# Design review: an antibody Fv against an LprI domain protein

The binder covers a helical surface of the lysozyme inhibitor LprI N-terminal domain-containing protein from Erwiniaceae, where acidic and basic residues surround a small hydrophobic patch. Every structure and binding outcome described here is computed rather than measured.

Target sequence: MDPKIVKKEADTDMTQQSVKANLQQEMLDRCEKELDALKTVSPENYRSRMTAFSELMAAANQYATIRNEMDERTTSTVDALYQYRTSRICAGISWILLKALSENGEGHR

Starting design: VH: EVQLVESGGGLVQPGRSLRLSCTASGFTLNGYPISWVRQAPGKGLEWVAEILKLYRSIHTEYAESVKGRFTISRDDSKSIVYLQMNSLRTEDTALYYCTRAGLLDDFETLGGYLYMDVWGKGTTVTVSS VL: DIQMTQSPSSVSASVGDRVTITCRASQSIGSNLNWYQQKPGKAPKLLIYAANLLQSGVPSRFSGSGSGTDFTLTISSLQPEDFASYFCQQDYRTPLTFGGGTKVEME

The two are predicted to dock like this:
Amino acid sequence: MDPKIVKKEADTDMTQQSVKANLQQEMLDRCEKELDALKTVSPENYRSRMTAFSELMAAANQYATIRNEMDERTTSTVDALYQYRTSRICAGISWILLKALSENGEGHR
Amino acid sequence: EVQLVESGGGLVQPGRSLRLSCTASGFTLNGYPISWVRQAPGKGLEWVAEILKLYRSIHTEYAESVKGRFTISRDDSKSIVYLQMNSLRTEDTALYYCTRAGLLDDFETLGGYLYMDVWGKGTTVTVSS
Amino acid sequence: DIQMTQSPSSVSASVGDRVTITCRASQSIGSNLNWYQQKPGKAPKLLIYAANLLQSGVPSRFSGSGSGTDFTLTISSLQPEDFASYFCQQDYRTPLTFGGGTKVEME
């Protein structure tokens, strides 16, 4: 087995994992910015959405501290559940923000 | 055990500065809103400031009475939240509590409530000439 | 800012009495209302959150009600350990604000 070939395959895997991690980070970054915009655009929705995001992050961080003690089947399931919850919460924030911006524009008419 | 311990209070003259510390143990700060709440002698409770790190960004908010003079900050490596108090006035005299917001453990409700479920014992700040 | 008006400022009561404390918000806050108990020399302790949900470990003689602008804390049968000050607090938006407090003291 050629060591250069093996190293190249490992580097390619790390690059694909790095791209996937960057897309996750970009989604969370956008979610955070949209939530912050909600403070001004729809204050009545901001605290409830902030609380939901806060709960998700606190739970995910706590899970991270014990994840290595759990078997792979369990961690795969829990990882997927947190990814689903993150996507749902962030889509909800985007939708509430879009709806509020649309209503504010109509209110100016 | 979830615990918050305040320190750094003392007697200072008006116009001077103090830095309060709130040391957290038994939980990870990230995701929890942390607030400072003060109580003047014989008076009620006044919210002062809040700090929250959700993902990467740190979000802060201040009561109008302290905006521009007080700064809330955090050091995640030490699990400490700070309150830097500049240009202190006699009306800032109070017992200062560090608090953590509780998070709703309800999978069907998306949250929306931020109650203060953990309080420290407080640290006293006295501003007088 | 959302002002929280709490009444009465004090009440004298005896063990076994029913005590009612009210809290009014200057604008609707839905159910974003919390109640705290504070004994002399101690930090406040959460009793009720979300207007009517009892915190773990709090006796069932405590109850909360209301929504919108008008809220009530009720102690159905006052016990010796219930002599304390009580505060409402809104968590609907910042700045977070507390009521002025109600001191429940022995008659």
């Amino acid at each position: 087995m050629d060591p250069k070939i093996v190293k190249k395959e490992a580097d390619t895997d790390m690059t694909q994992q790095s791209v996937k991690a960057n897309l996750q980070q970009e989604m969370l970054d956008r979610c955070e910015k949209e939530l912050d915009a909600l403070k001004t655009v729809s204050p009545e929705n901001y605290r409830s959405r902030m609380t939901a995001f806060s709960e998700l992050m606190a739970a995910a961080n706590q899970y991270a501290t014990i994840r290595n003690e759990m078997d792979e089947r369990t961690t795969s399931t829990v990882d997927a559940l947190y990814q689903y919850r993150t996507s749902r919460i962030c889509a909800g924030i985007s939708w509430i923000l879009l709806k509020a911006l649309s209503e504010n524009g109509e209110g100016h008419r | 055990e979830v615990q918050l311990v305040e320190s750094g209070g003392g007697l200072v003259q008006p116009g001077r500065s103090l830095r309060l510390s709130c040391t957290a143990s038994g939980f990870t700060l990230n995701g929890y809103p942390i607030s400072w709440v003060r109580q003047a002698p014989g008076k009620g409770l006044e919210w002062v400031a809040e700090i929250l790190k959700l993902y990467r960004s740190i979000h802060t908010e201040y009561a109008e009475s302290v905006k521009g003079r007080f700064t809330i900050s955090r050091d995640d490596s030490k699990s400490i939240v700070y309150l830097q108090m500049n240009s202190l006035r006699t009306e800032d005299t109070a017992l200062y509590y560090c608090t953590r917001a509780g998070l709703l453990d309800d999978f069907e409700t998306l949250g929306g409530y931020l109650y203060m479920d953990v309080w420290g014992k407080g640290t006293t700040v006295t501003v007088s000439s | 800012d959302i002002q929280m008006t709490q009444s009465p400022s004090s009440v004298s009561a005896s063990v076994g009495d029913r005590v009612t404390i009210t809290c009014r918000a200057s604008q609707s806050i839905g159910s974003n209302l919390n109640w705290y108990q504070q004994k002399p020399g101690k930090a406040p302790k959460l009793l009720i959150y979300a207007a009517n949900l009892l915190q773990s470990g709090v006796p069932s003689r405590f109850s909360g009600s209301g929504s919108g602008t008008d809220f009530t804390l009720t102690i159905s049968s006052l016990q010796p350990e219930d002599f304390a000050s009580y505060f409402c607090q809104q968590d609907y938006r910042t700045p977070l604000t507390f009521g002025g407090g109600t001191k429940v003291e022995m008659e």

Binder residues carry H: for the heavy chain or L: for the light chain, and target residues have no prefix. Numbering runs sequentially along each chain.

In the starting design, CDR-H2 forms backbone hydrogen bonds with E32 through H:Y55, H:R56 and H:S57. H:R56 also pairs with D29, while H:L52 and H:L54 cover M50, F53 and S54. CDR-H1 meets S54 and A58, and CDR-H3 lies along R49, M50, S54 and E55. H:E50 and H:E61 form salt bridges with R47 and K39, respectively, and L:Y92 rests on E44.

## 1. H:H59P and L:Y92W

Upon mutation to H:H59P and L:Y92W, the complex is predicted to form less readily. In the start, H:H59 of CDR-H2 grazes E32 and D36, and L:Y92 of CDR-L3 lies against E44. The candidate cannot be placed reliably, so its contacts are unknown. Proline may disturb the backbone or tryptophan may crowd its site, but the effects are not separated. The start remains the running best.

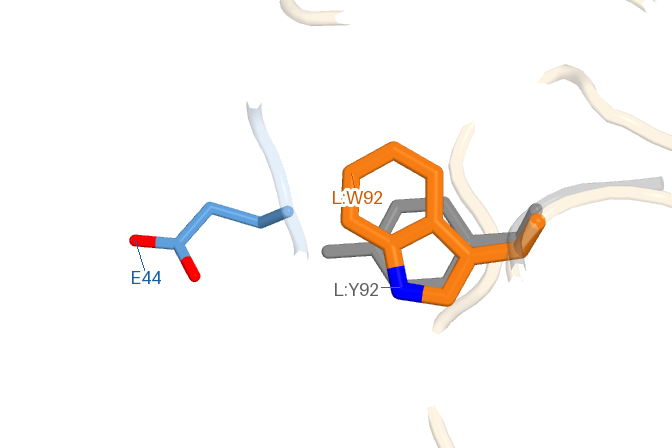
L:Y92W near E44, with the candidate laid onto the earlier pose, the old side chain in gray, the new one in orange and the target in blue. In every panel, a dashed line is a polar contact in that particular model; the text follows the consensus of the predictions, so the two can differ.

## 2. H:S57I

The predicted annotation for H:S57I is strongly affinity-reducing. The serine belongs to the CDR-H2 stretch that hydrogen-bonds to E32, and with isoleucine no dependable binding arrangement emerges. A nonpolar side chain that branches close to the backbone may suit this acidic site poorly. Serine stays.

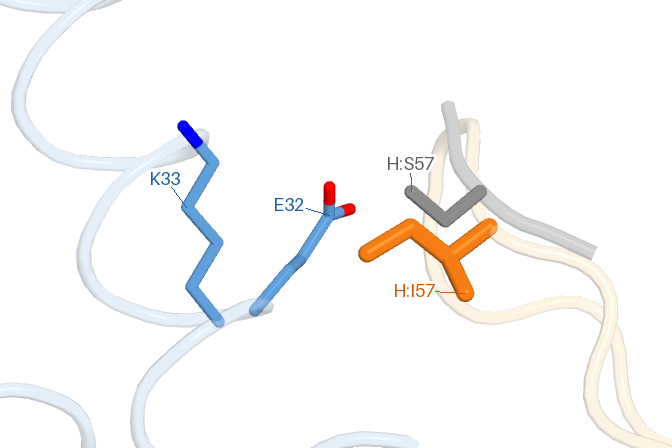
H:S57I beside target residues E32 and K33.

## 3. H:L103H and H:Y113G

Modelling suggests that H:L103H with H:Y113G greatly enhances recognition of the target. In CDR-H3, histidine keeps the leucine's packing against S54 and E55 and adds a hydrogen bond to S54. Position H:113 only brushes T51 with either residue. The added bond or a more flexible loop could explain the gain, and neither mutation can be credited alone. This candidate becomes the running best.

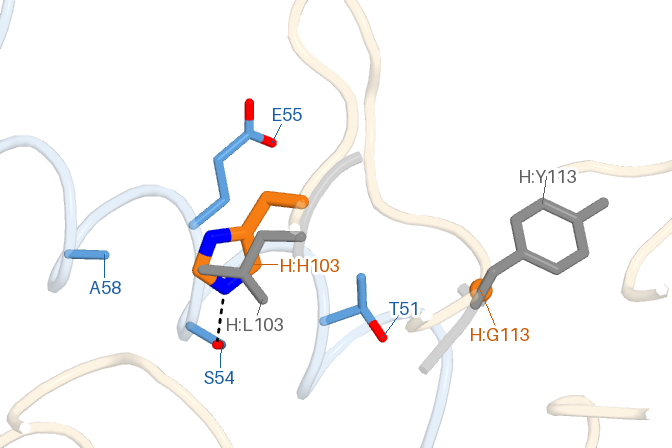
H:L103H and H:Y113G with target residues T51, S54, E55 and A58.

## 4. H:R56K and H:D106N

The H:R56K and H:D106N candidate's predicted binding roughly parallels the running best. Lysine preserves the backbone hydrogen bond to E32 but gives up arginine's packing and salt bridge with D29. In CDR-H3, asparagine removes a negative charge that sits at the fringe of E55. Relieved repulsion might offset the lost bridge, or both may matter little. Neither mutation is kept.

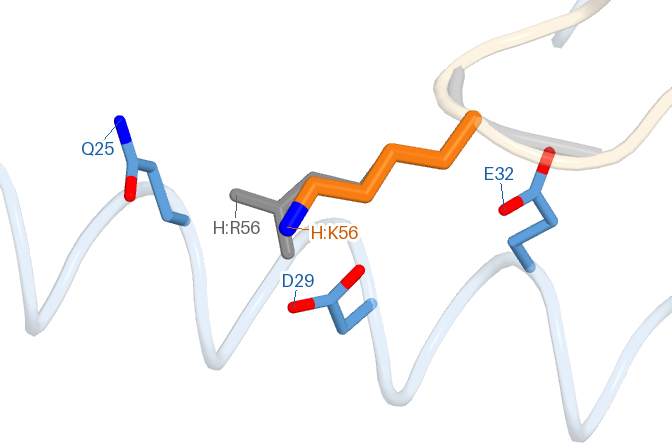
H:R56K with target residues Q25, D29 and E32.

## 5. H:H103L and L:T94L

The binder is modified through H:H103L and L:T94L, and its predicted affinity falls. H:L103 still lies against S54 and E55 but cannot supply histidine's hydrogen bond. In CDR-L3, leucine turns a faint contact with R47 into packing. Elsewhere, H:D105 approaches the like-charged E55 and H:N30 loses its backbone hydrogen bond to N61. Any of these shifts could contribute, and the pair is set aside.

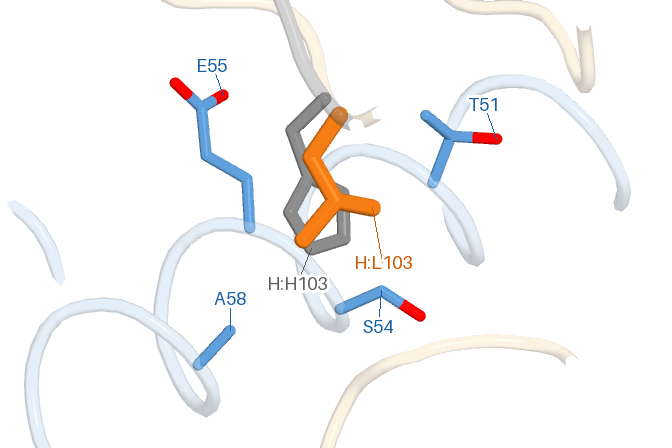
H:H103L with target residues T51, S54, E55 and A58.

## 6. H:G111K

Versus the running best, H:G111K is predicted to bind worse. This CDR-H3 glycine skims S48, T51 and A52, whereas lysine finds no lasting partner. H:L114 gains packing on R47 and L:Y92 on E44, but H:D105 again nears E55. In this version of the loop, lysine may favor a less suitable shape. The running best is unchanged.

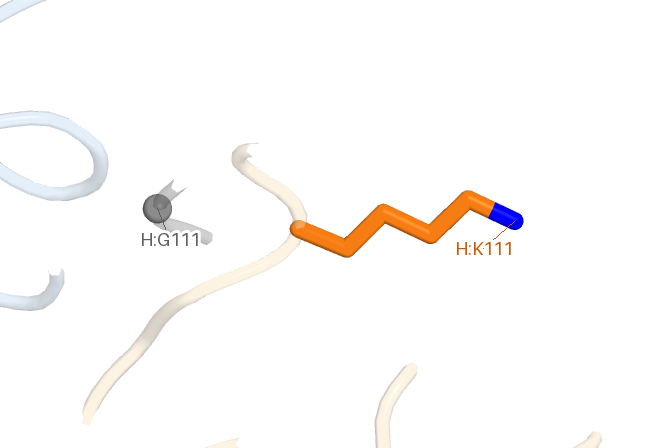
H:G111K, with the old binder laid onto the new pose and no target residue close enough to draw.

## 7. L:T94L

Upon introducing L:T94L alone, the complex is predicted to form far less readily. Threonine makes only slight contact with R47, and the leucine candidate has no trustworthy placement. A small polar residue may fit better beside this arginine. The result suggests that L:T94L contributes to the loss in candidate 5, although the contacts do not explain why it costs more alone. Threonine stays.

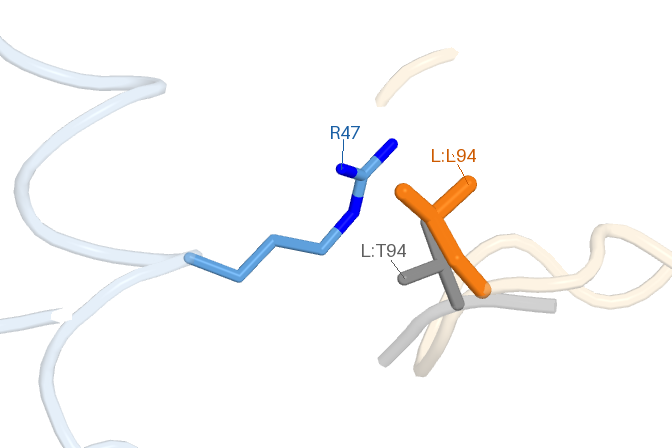
L:T94L beside target residue R47.

## 8. L:Y92R

The computed annotation for L:Y92R is essentially affinity-neutral. In the running best, the tyrosine only grazes E44 and R47, and arginine does the same without forming a salt bridge to E44. The position appears too loosely engaged for this exchange to matter, and tyrosine is retained.

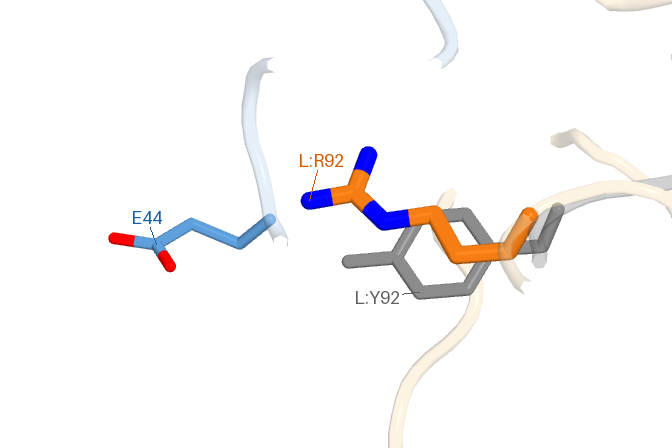
L:Y92R beside target residue E44.

## 9. H:G31E and H:Y32V

Modelling suggests that H:G31E with H:Y32V hinders recognition of the target. In CDR-H1, glutamate keeps the backbone hydrogen bond to S54, lies against M57 and A58, and hydrogen-bonds to N61. However, the shorter valine loses tyrosine's contact with A58, and H:N30 loses its own bond to N61. These losses, or the loss of glycine's flexibility, may outweigh the new contacts. Neither mutation is kept.

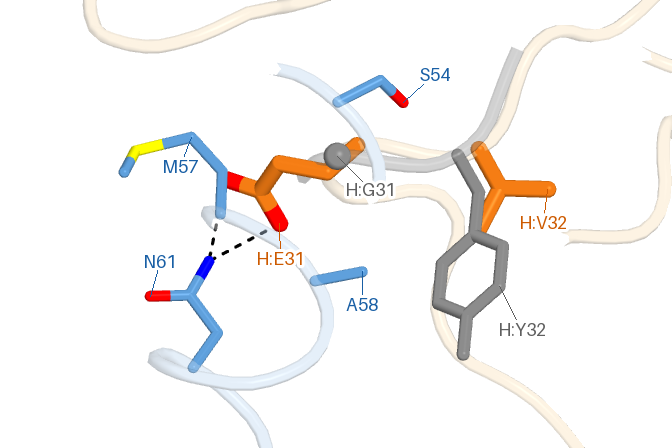
H:G31E and H:Y32V with target residues S54, M57, A58 and N61.

## 10. H:Y55D, H:G112A and L:T94D

With H:Y55D, H:G112A and L:T94D, predicted binding underperforms the running best by a wide margin. H:Y55 ordinarily spreads over Q25, L28, D29 and M57, while H:G112 and L:T94 lightly touch T51 and R47, respectively. The candidate settles into no reliable arrangement. Aspartate removes a broad ring and puts negative charge near D29 and E32, a plausible cause, though the other mutations may share responsibility. All three are dropped.

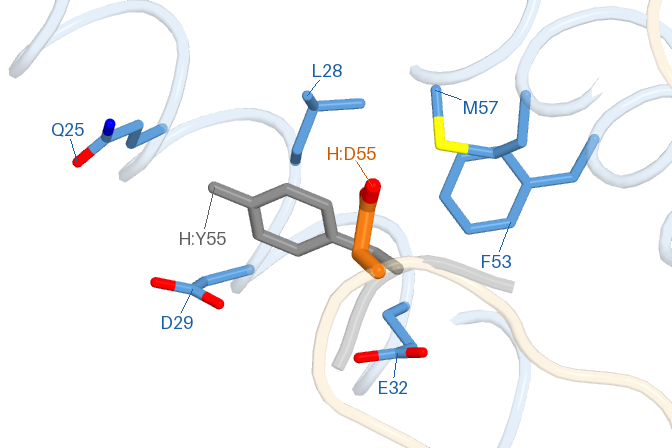
H:Y55D laid onto the earlier pose, with target residues Q25, L28, D29, E32, F53 and M57.

## 11. H:H103L, H:G111K and H:G113Y

The binder is modified through H:H103L, H:G111K and H:G113Y, and its predicted affinity rises. H:L103 gives up the hydrogen bond to S54 but extends its packing to T51. H:K111 merely brushes S48 and R49, and H:Y113 remains marginal at T51. The unchanged H:D105 gains a salt bridge with R49 and contact with A52, despite lying near E55.

Two of these mutations restore starting residues, so this new running best is simply the start plus H:G111K. The lysine that hurts in candidate 6 therefore helps alongside H:L103 and H:Y113, perhaps by shaping the loop so that H:D105 reaches R49.

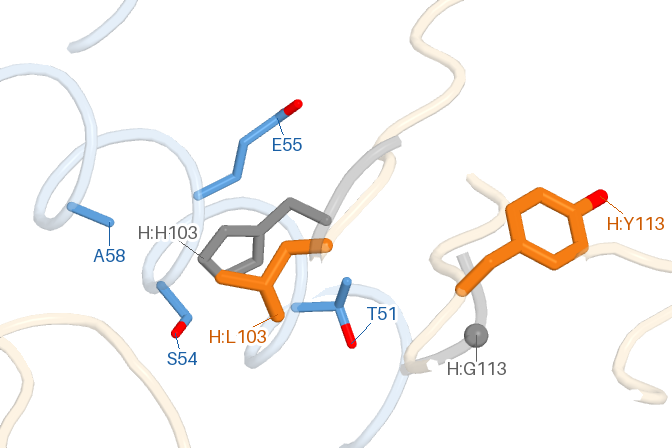
H:H103L and H:G113Y with target residues T51, S54, E55 and A58.

## 12. H:G31L and H:Y55R

Versus the running best, H:G31L with H:Y55R is predicted to bind far worse. Leucine reaches A58, N61 and Q62 but loses glycine's backbone hydrogen bond to S54. Arginine keeps tyrosine's packing partners and adds a hydrogen bond to Q25 and salt bridges with D29 and E32, yet loses the backbone bond to E32. H:N30 and H:Y32 also release N61 and A58. The new charge pairs may be poor compensation for disturbed loop seating, and the candidate is set aside.

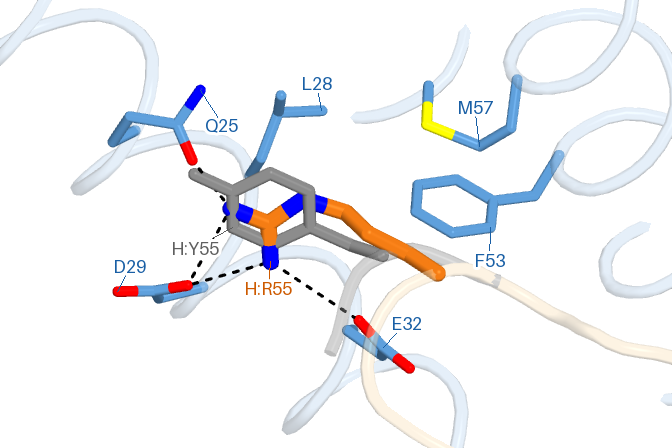
H:Y55R with target residues Q25, L28, D29, E32, F53 and M57.

## 13. H:L54P, H:Y55K and L:R93K

Upon introducing H:L54P, H:Y55K and L:R93K, the complex is predicted to form about as readily. Proline keeps the contact with F53 and trades S54 for M50. H:K55 retains L28 and M57 and forms a salt bridge with D29, but loses F53 and the backbone bond to E32. In CDR-L3, L:K93 settles against P43. Gains and losses appear to balance, so tyrosine at H:55 is replaceable in this combination. The running best stands.

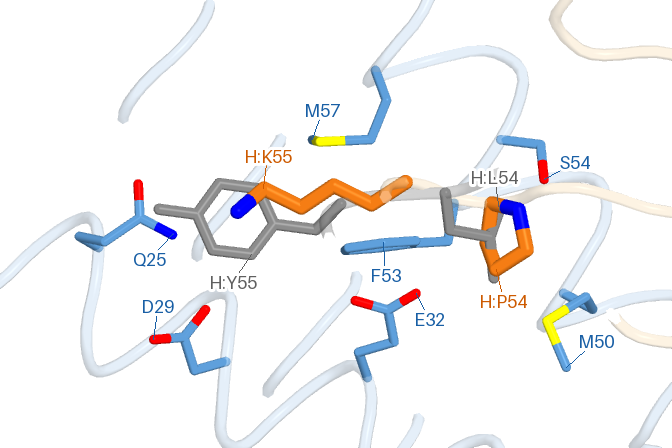
H:Y55K and H:L54P with target residues including D29, E32, M50, F53 and M57.

## 14. H:Y55R, H:L110N and L:R93P

The predicted annotation for H:Y55R, H:L110N and L:R93P together is affinity-reducing. Arginine again pairs with D29 and E32, this time keeping the backbone bond. In CDR-H3, asparagine preserves leucine's backbone bonds to S48 and R49 and its packing on R49. Proline removes the light contacts of L:R93 with P43, E44 and R47. The contacts do not clearly explain the decline, and none of the mutations is kept.

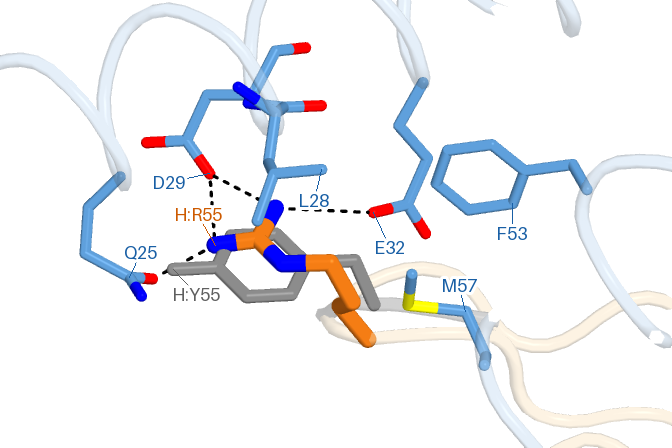
H:Y55R among target residues Q25, L28, D29, E32, F53 and M57.

## 15. H:L114F

Modelling suggests that H:L114F hinders recognition of the target. This CDR-H3 leucine rests on T51, whereas phenylalanine lies against R47 instead. Both are hydrophobic, so shape is the likelier issue: the larger, rigid ring may not fit where leucine does. Leucine stays.

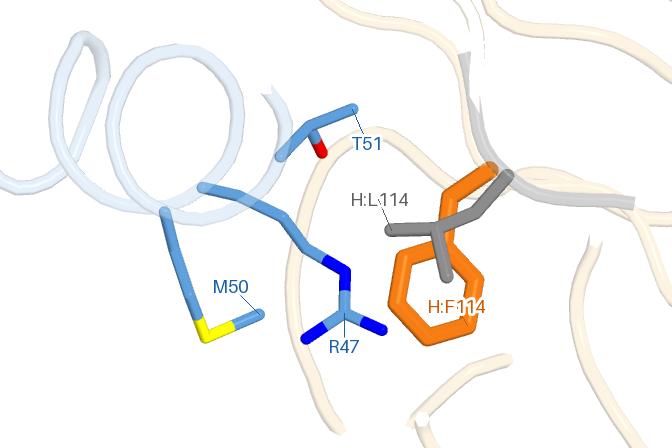
H:L114F with target residues R47, M50 and T51.

## 16. H:N30Y, H:L104K and L:L96E

With H:N30Y, H:L104K and L:L96E, predicted binding roughly parallels the running best. In CDR-H1, tyrosine exchanges a backbone hydrogen bond to N61 for packing on M57 and N61. Position H:104 stays at the margin of T51 and E55, and the CDR-L3 glutamate gains packing and a salt bridge with R47. The cost of stripping water from charged groups may cancel that gain. These mutations are not carried forward.

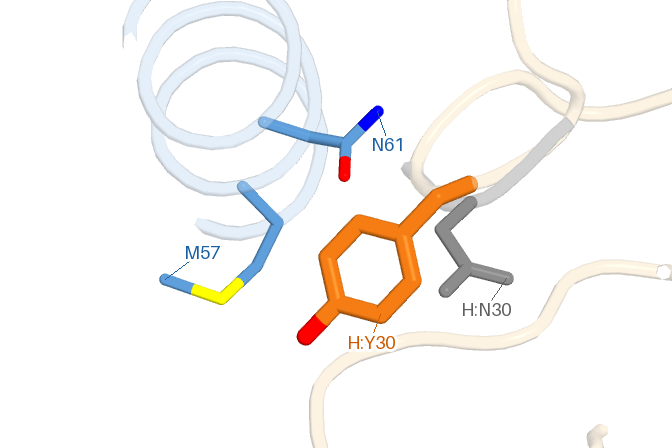
H:N30Y with target residues M57 and N61.

## 17. H:S57H

The binder is modified through H:S57H, and its predicted affinity rises. Histidine keeps the backbone hydrogen bond and packing with E32, although serine's additional hydrogen bond disappears. H:P33 and H:L52 gain contact with T51 and H:K53 gains a backbone bond to S54, while H:N30, H:Y32 and H:L54 lose contacts with N61, A58 and S54, respectively. The benefit may come from this reseating. Since histidine fits, the trouble with isoleucine is probably its branching or nonpolar character more than its size. This candidate becomes the running best.

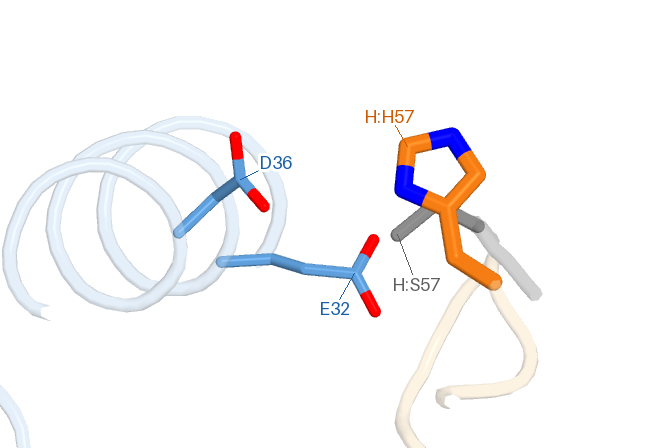
H:S57H with target residues E32 and D36.

## The best design and what the target favors

Candidate 17 is the overall best. It differs from the start by H:S57H and H:G111K and is predicted to bind far better, with a confidently modelled interface.

Final design: VH: EVQLVESGGGLVQPGRSLRLSCTASGFTLNGYPISWVRQAPGKGLEWVAEILKLYRHIHTEYAESVKGRFTISRDDSKSIVYLQMNSLRTEDTALYYCTRAGLLDDFETLKGYLYMDVWGKGTTVTVSS VL: DIQMTQSPSSVSASVGDRVTITCRASQSIGSNLNWYQQKPGKAPKLLIYAANLLQSGVPSRFSGSGSGTDFTLTISSLQPEDFASYFCQQDYRTPLTFGGGTKVEME

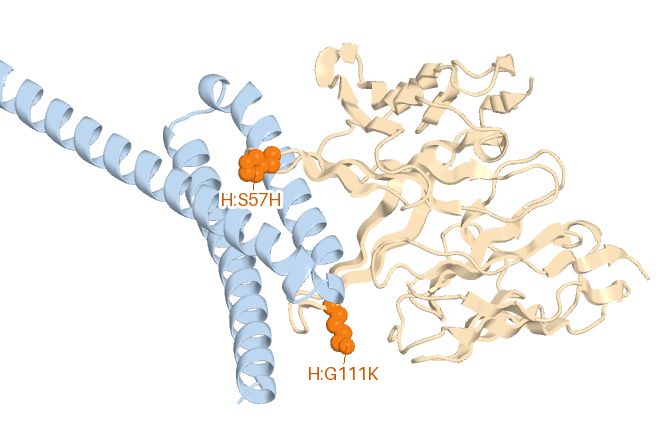
The whole final complex, with the target in pale blue, the binder in pale orange and the side chains that differ from the start as orange spheres.

The predictions favor an interface led by the heavy chain. CDR-H2 holds E32 through backbone hydrogen bonds at H:55 to H:57, and H:R56 pairs with D29. H:L52, H:L54 and H:Y55 provide hydrophobic cover for L28, M50, F53 and M57, while H:H59 hydrogen-bonds to Y46. Histidine is the preferred residue among those tried at H:57. Tyrosine is a sound default at H:55, although its replacements are only tested alongside other mutations.

In CDR-H3, the predictions favor H:K111 together with H:L103 and H:Y113. In the best design, the acidic H:D105 pairs with R49, H:F107 lies on R88, and H:L110 covers G92, W95 and I96. R47 is met by the acidic H:E50 and by leucines at H:114 and L:96.

The predictions argue against isoleucine at H:57, phenylalanine at H:114 and leucine at L:94. With less certainty, they also disfavor an acid at H:55 and larger residues at H:31. Added salt bridges do not reliably improve predicted binding, and this surface appears to favor side chains that preserve loop fit and hydrophobic packing.